Engineer: The target is Protein C10 from Neoptera, possibly just one domain of it: MTGLPIFTPEIAKAVLTDILTALNTPENTQKLTEAKENSGNEMLKMMQFVFPIVVQIEMDVIKNYGFSESREGTVQFVKLLRTLEREDPEVAQLHSQVRSYFLPPVLNSHINCSTEASL

The starting minibinder is: SRKERILEEGLSRFIEAAEKYKDKRRLFRFAERLFKEMLREGATLRDLREAILDKFETYRLYFEVYGFPTSDPDYAIRIVRAVLEKLRREQ

Backbone model:
Amino acid sequence: MTGLPIFTPEIAKAVLTDILTALNTPENTQKLTEAKENSGNEMLKMMQFVFPIVVQIEMDVIKNYGFSESREGTVQFVKLLRTLEREDPEVAQLHSQVRSYFLPPVLNSHINCSTEASL
Amino acid sequence: SRKERILEEGLSRFIEAAEKYKDKRRLFRFAERLFKEMLREGATLRDLREAILDKFETYRLYFEVYGFPTSDPDYAIRIVRAVLEKLRREQ
């Protein structure tokens, strides 16, 4: 694989918006709801049921921006995105919205995590 | 296909065991029996690496990049890697 396209904050925001749009279609919303129900609060089940859906959606979008449609391309995308979010609050905000699609219910509930930790 | 079902069912069974058994010795013995069963049914060690170990390693990276705790995937990876290495030596 030869070089990546220039990846500016403006391009990153466009990519993240496209990813969020795809995640929010009725078809993908239904798939993700079912996957999260199958996973419950278990991180390894999230890896089995939820992550493949989200990663495939990401690959489908980023291929249109010059990334290879592969594991390597998605890893490069996420690493570049991590660098840009340090510099641009809007990129960070959009990335945080994407991240919430990976989170299991337990990680979204600080009260439950605190109660379990105190035991 | 039949092989795909063997691998998917094996992954699911390993994940349930990893969440149930917090003792590494019990999980290791379970995984060794499970992977041997999968080998007898037609899977190869390469199939097991790709369907189980590589999958966990990939998603462990996503956990790290997205800022999630990596302890659960780290534990699973450590056990799977050790079992696959033992089985490779026994070939």

Analyst: All structures and outcomes here are model-based predictions, untested by experiment.

Engineer: Would I15→M, E19→A and F63→D together hurt the binder's grip?

Analyst: Yes, predicted binding falls sharply, with no reliable pose. Binder I15 originally rests against target L44, K45 and Q48, and E19 against E42. F63 sits among the target's M43, M47 and F51, where a charged aspartate is plausibly costly, though nothing isolates it.

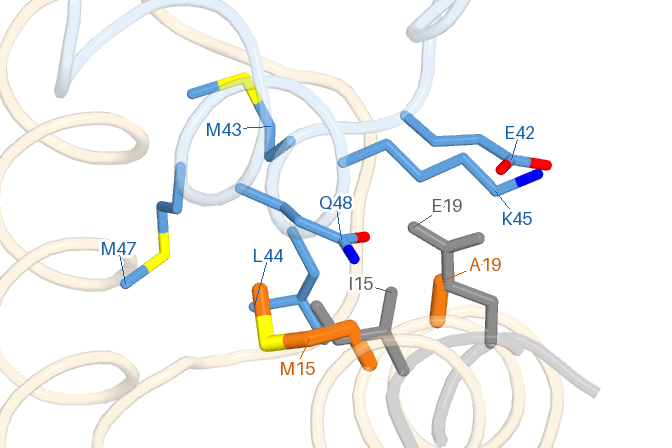
I15→M and E19→A overlaid on the earlier pose near target E42, L44, K45 and Q48, with old side chains gray, new ones orange and target residues blue. Dashes in these pictures mark polar contacts in a single prediction; the description keeps to bonds found in a majority of the models.

Engineer: Weaker or stronger with E16→D and D72→L?

Analyst: Neither, as modelled. D16, in the binder's first helix, gains a salt bridge to target K45 but approaches the like-charged E42. L72, in the fourth helix, keeps target L44 and loses M43. These changes may cancel, and neither substitution is kept.

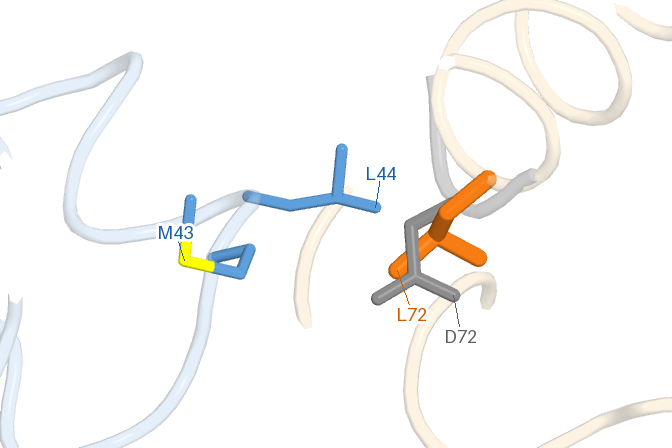
D72→L beside target M43 and L44.

Engineer: Y62→M: good idea or bad for binding?

Analyst: Bad here; predicted binding drops. The tyrosine, in the binder's third helix, spans target F51, V55 and T74. Methionine reaches only V55, so it probably fills the site less well in this design.

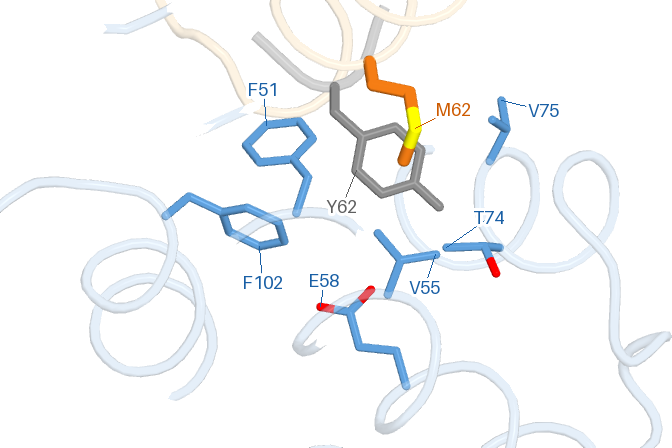
Y62→M among target F51, V55 and T74.

Engineer: Is I15→V a favourable substitution?

Analyst: It is predicted to be neutral. Valine meets the same target residues, L44, K45 and Q48, so isoleucine's extra carbon seems dispensable. The starting design remains the running best.

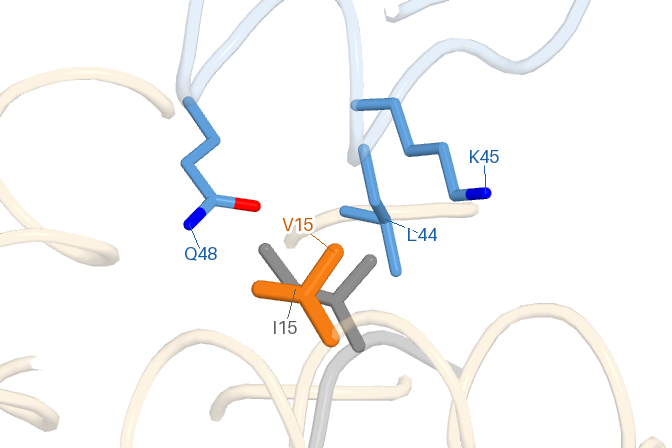
I15→V against target L44, K45 and Q48.

Engineer: Imagine the running best with only V65→Y. How does affinity compare?

Analyst: Predicted affinity is lower. Valine, on the third helix, touches target V78, and tyrosine adds K79. The contacts don't explain the loss, though the ring may be too bulky.

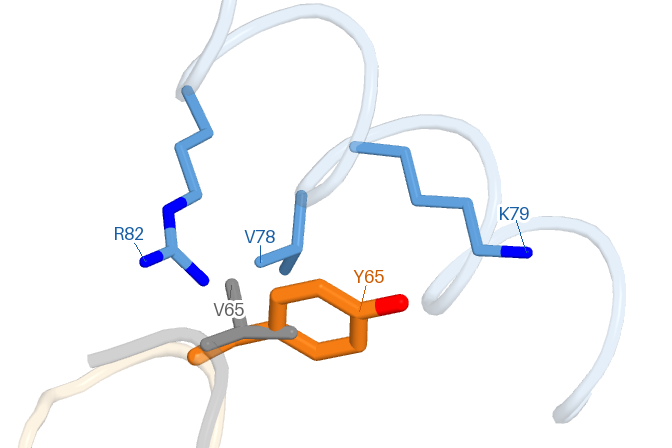
V65→Y near target V78, K79 and R82.

Engineer: If I introduce I15→L and E64→G, does binding go down?

Analyst: Yes, steeply in the prediction, leaving no trustworthy pose. Binder E64 only grazes target R82, but glycine could loosen the third helix, which carries much of the interface. Leucine might also fit poorly against target L44. This step cannot separate the two.

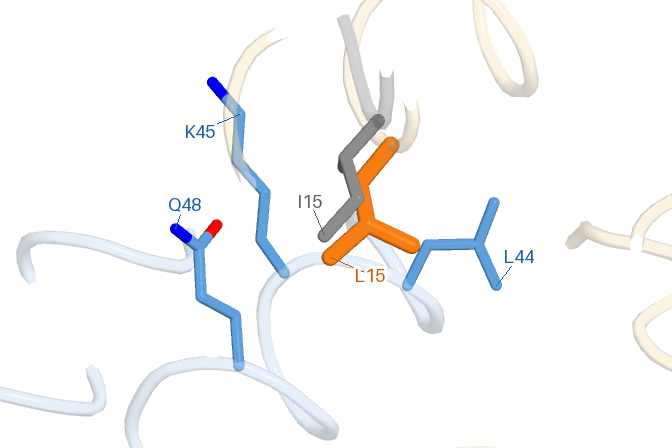
I15→L overlaid on the earlier pose beside target L44, K45 and Q48.

Engineer: Would L11→F, F63→Y and F68→H weaken the hold on the target?

Analyst: Yes, greatly, the model predicts, and the docking becomes uncertain. Binder L11 only brushes target Q48, whereas F63 lies against M43, M47 and F51, and loop residue F68 against R99, F102 and L103. A more polar histidine might suit that last patch badly, but any of the three could contribute.

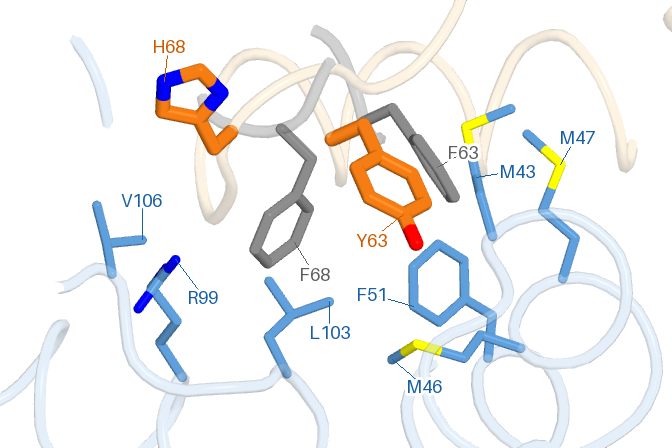
F63→Y and F68→H near target M43, M47, F51, R99 and L103.

Engineer: Stronger or weaker with Y62→L and P69→M?

Analyst: Much weaker by prediction, with no dependable placement. The tyrosine that covers target F51, V55 and T74 is gone. Binder P69 makes no lasting contact but may shape the loop holding F68. Either loss could matter.

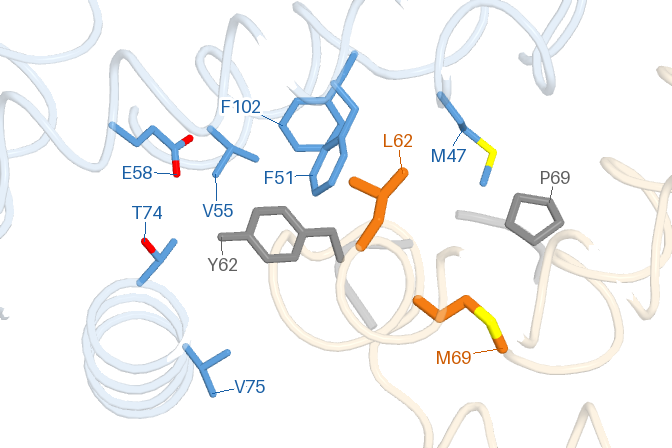
Y62→L and P69→M, with target F51, V55 and T74.

Engineer: Is L61→E a good idea?

Analyst: Predicted binding holds steady. Glutamate keeps leucine's contact with target V75 and adds a salt bridge to target R71. The cost of drawing charges out of water may offset that gain, and leucine stays.

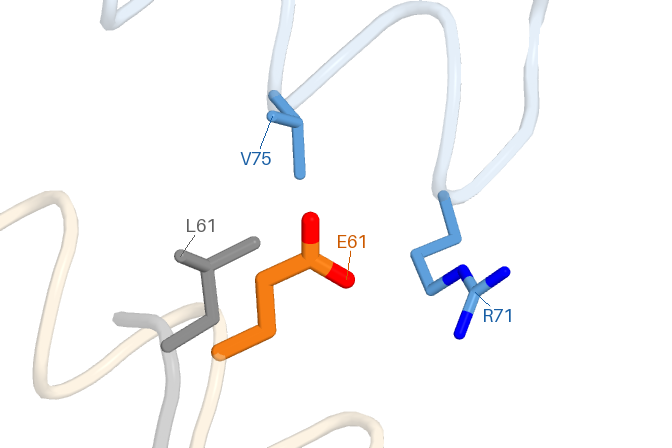
L61→E beside target R71 and V75.

Engineer: Does Y66→R favour binding?

Analyst: Yes, the prediction improves. On the third helix, tyrosine's hydrogen bond to target E58 becomes a salt bridge. Arginine still lies against target V78 and F102, and its backbone hydrogen-bonds to R99. It probably helps by adding a matching charge while preserving the packing. This becomes the running best.

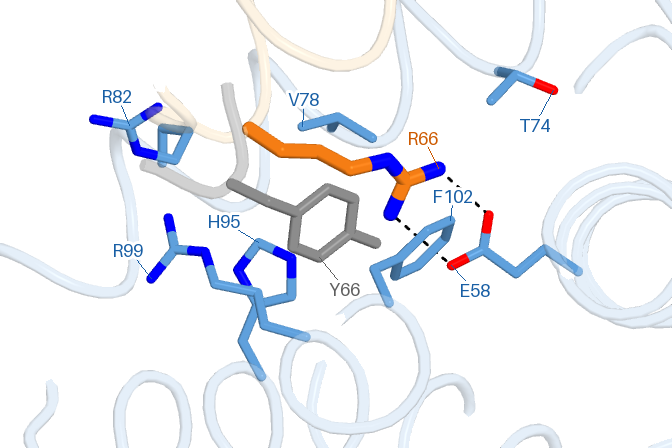
Y66→R among target E58, V78, R99 and F102.

Engineer: Take that design with I15→P, E19→D and R66→N. How does affinity compare?

Analyst: It is predicted to be far lower. Proline, a poor fit for helices, only skims target L44. D19 loses the bonds E19 makes to target K45 in the running best, yet stays near the negative E42. N66 gives up the bridge to target E58 and the contact with V78. All three are plausible contributors.

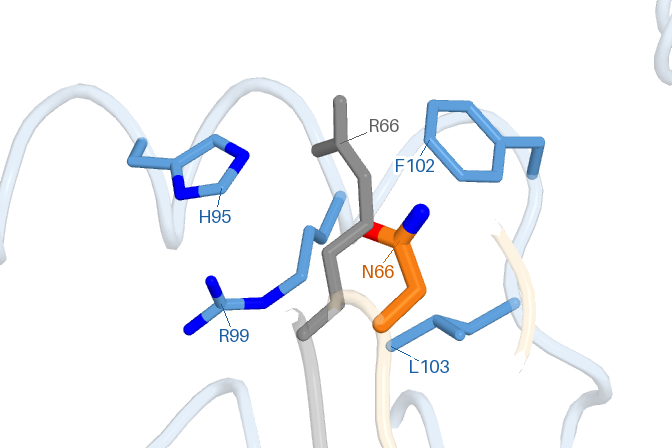
R66→N near target R99 and F102, with the old binder overlaid on the new pose.

Engineer: With I15→W, E19→N and P73→V, does binding drop?

Analyst: Yes, computed binding drops. Tryptophan hydrogen-bonds to target L44's backbone and reaches M47, but leaves K45. N19 escapes the repulsion from target E42 while giving up the K45 salt bridge. V73, like proline, touches target M47. Losing the K45 interactions may matter, but no substitution is isolated.

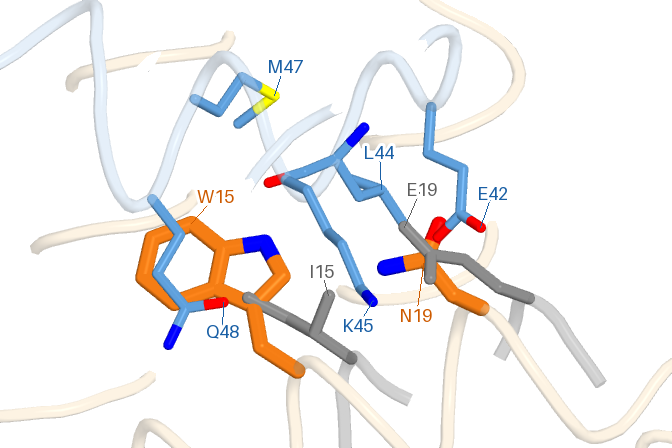
E19→N and I15→W near target E42, L44, K45 and M47.

Engineer: Would L61→E hurt the grip now that R66 is present?

Analyst: No, predicted binding is again about level. Leucine's packing on target R71 becomes a salt bridge and the V75 contact remains, while binder F63 loses target M47. The position seems to accept either chemistry, and the running best is unchanged.

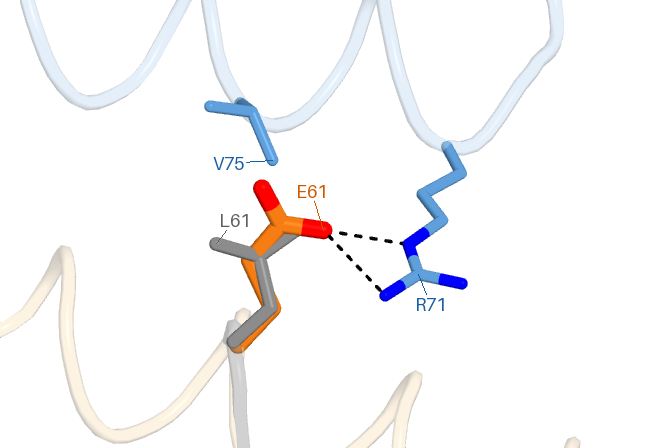
L61→E with target R71 and V75.

Engineer: Weaker or stronger with F63→Y alone?

Analyst: Neither, according to the model. Tyrosine keeps target M43 and F51, trades M47 for F102, and hydrogen-bonds to F102's backbone. Unlike aspartate, it preserves the ring, which probably explains why it is tolerated. It is not adopted at this step.

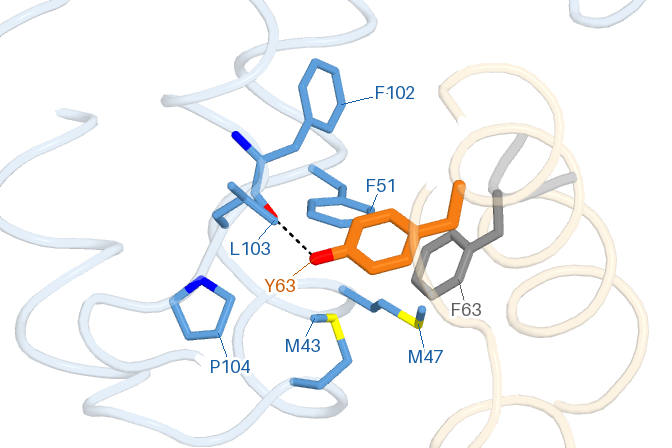
F63→Y among target M43, M47, F51 and F102.

Engineer: F68→L, S71→R and D72→K: good idea or bad?

Analyst: Good; predicted affinity rises, and all three enter the running best. L68 retains target R99, F102 and L103. Binder position 71 has no stable contact before or after, and K72 keeps target M43 but loses L44. Binder A76 picks up target L44, and F63 shifts from M47 to F102. The contacts don't clearly explain the gain or single out a substitution.

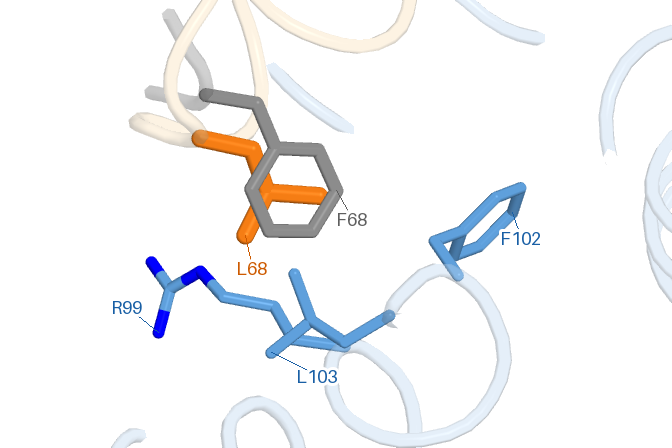
F68→L against target R99, F102 and L103.

Engineer: Are Y62→M and F63→Y favourable together?

Analyst: Yes, the pair is predicted to bind better and is kept. In the design it replaces, Y62 touches target V55, R71, T74 and V75 but misses F51. Methionine covers F51, V55 and T74. Y63 adds target M47 and a hydrogen bond to F102's backbone, and binder Y59 gains one to M47's backbone. On earlier designs, Y62→M alone is worse and F63→Y neutral, so the benefit probably depends on their pairing, the intervening substitutions, or both.

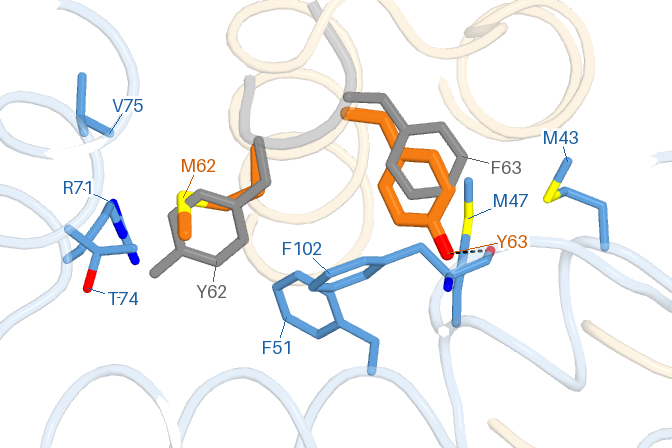
Y62→M and F63→Y among target M47, F51, T74 and F102.

Engineer: Which design comes out best overall?

Analyst: That one, with a confidently modelled interface and far better predicted binding than the start. It carries Y62→M, F63→Y, Y66→R, F68→L, S71→R and D72→K: SRKERILEEGLSRFIEAAEKYKDKRRLFRFAERLFKEMLREGATLRDLREAILDKFETYRLMYEVRGLPTRKPDYAIRIVRAVLEKLRREQ

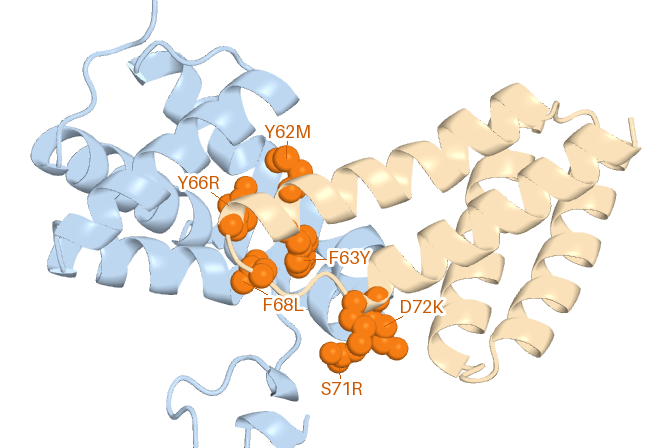
The final complex, with the target pale blue, the binder pale orange and side chains that differ from the start as orange spheres.

Engineer: So what does this target want from a binder?

Analyst: The predictions favour hydrophobic coverage with well-placed polar contacts, mostly from the third helix. Binder Y59, M62 and Y63 together cover target M43, M47, F51, V55 and F102. Position 63 suits an aromatic ring, and methionine at 62 is favoured only in the later design alongside Y63. Arginine at 66, pairing with target E58, is the only substitution that improves predicted binding alone.

Binder position 65 prefers compact valine to tyrosine, 68 suits leucine or phenylalanine, and 61 accepts leucine or glutamate. On the first helix, isoleucine or valine at 15 fits against target L44, while S12 and E16 bond to target Q48 and K45.

The predictions argue against charge at binder position 63, proline or glycine within the contacting helices, and giving up the E58 bridge, although those warnings come from combined substitutions. An added salt bridge or contact does not by itself guarantee a predicted gain.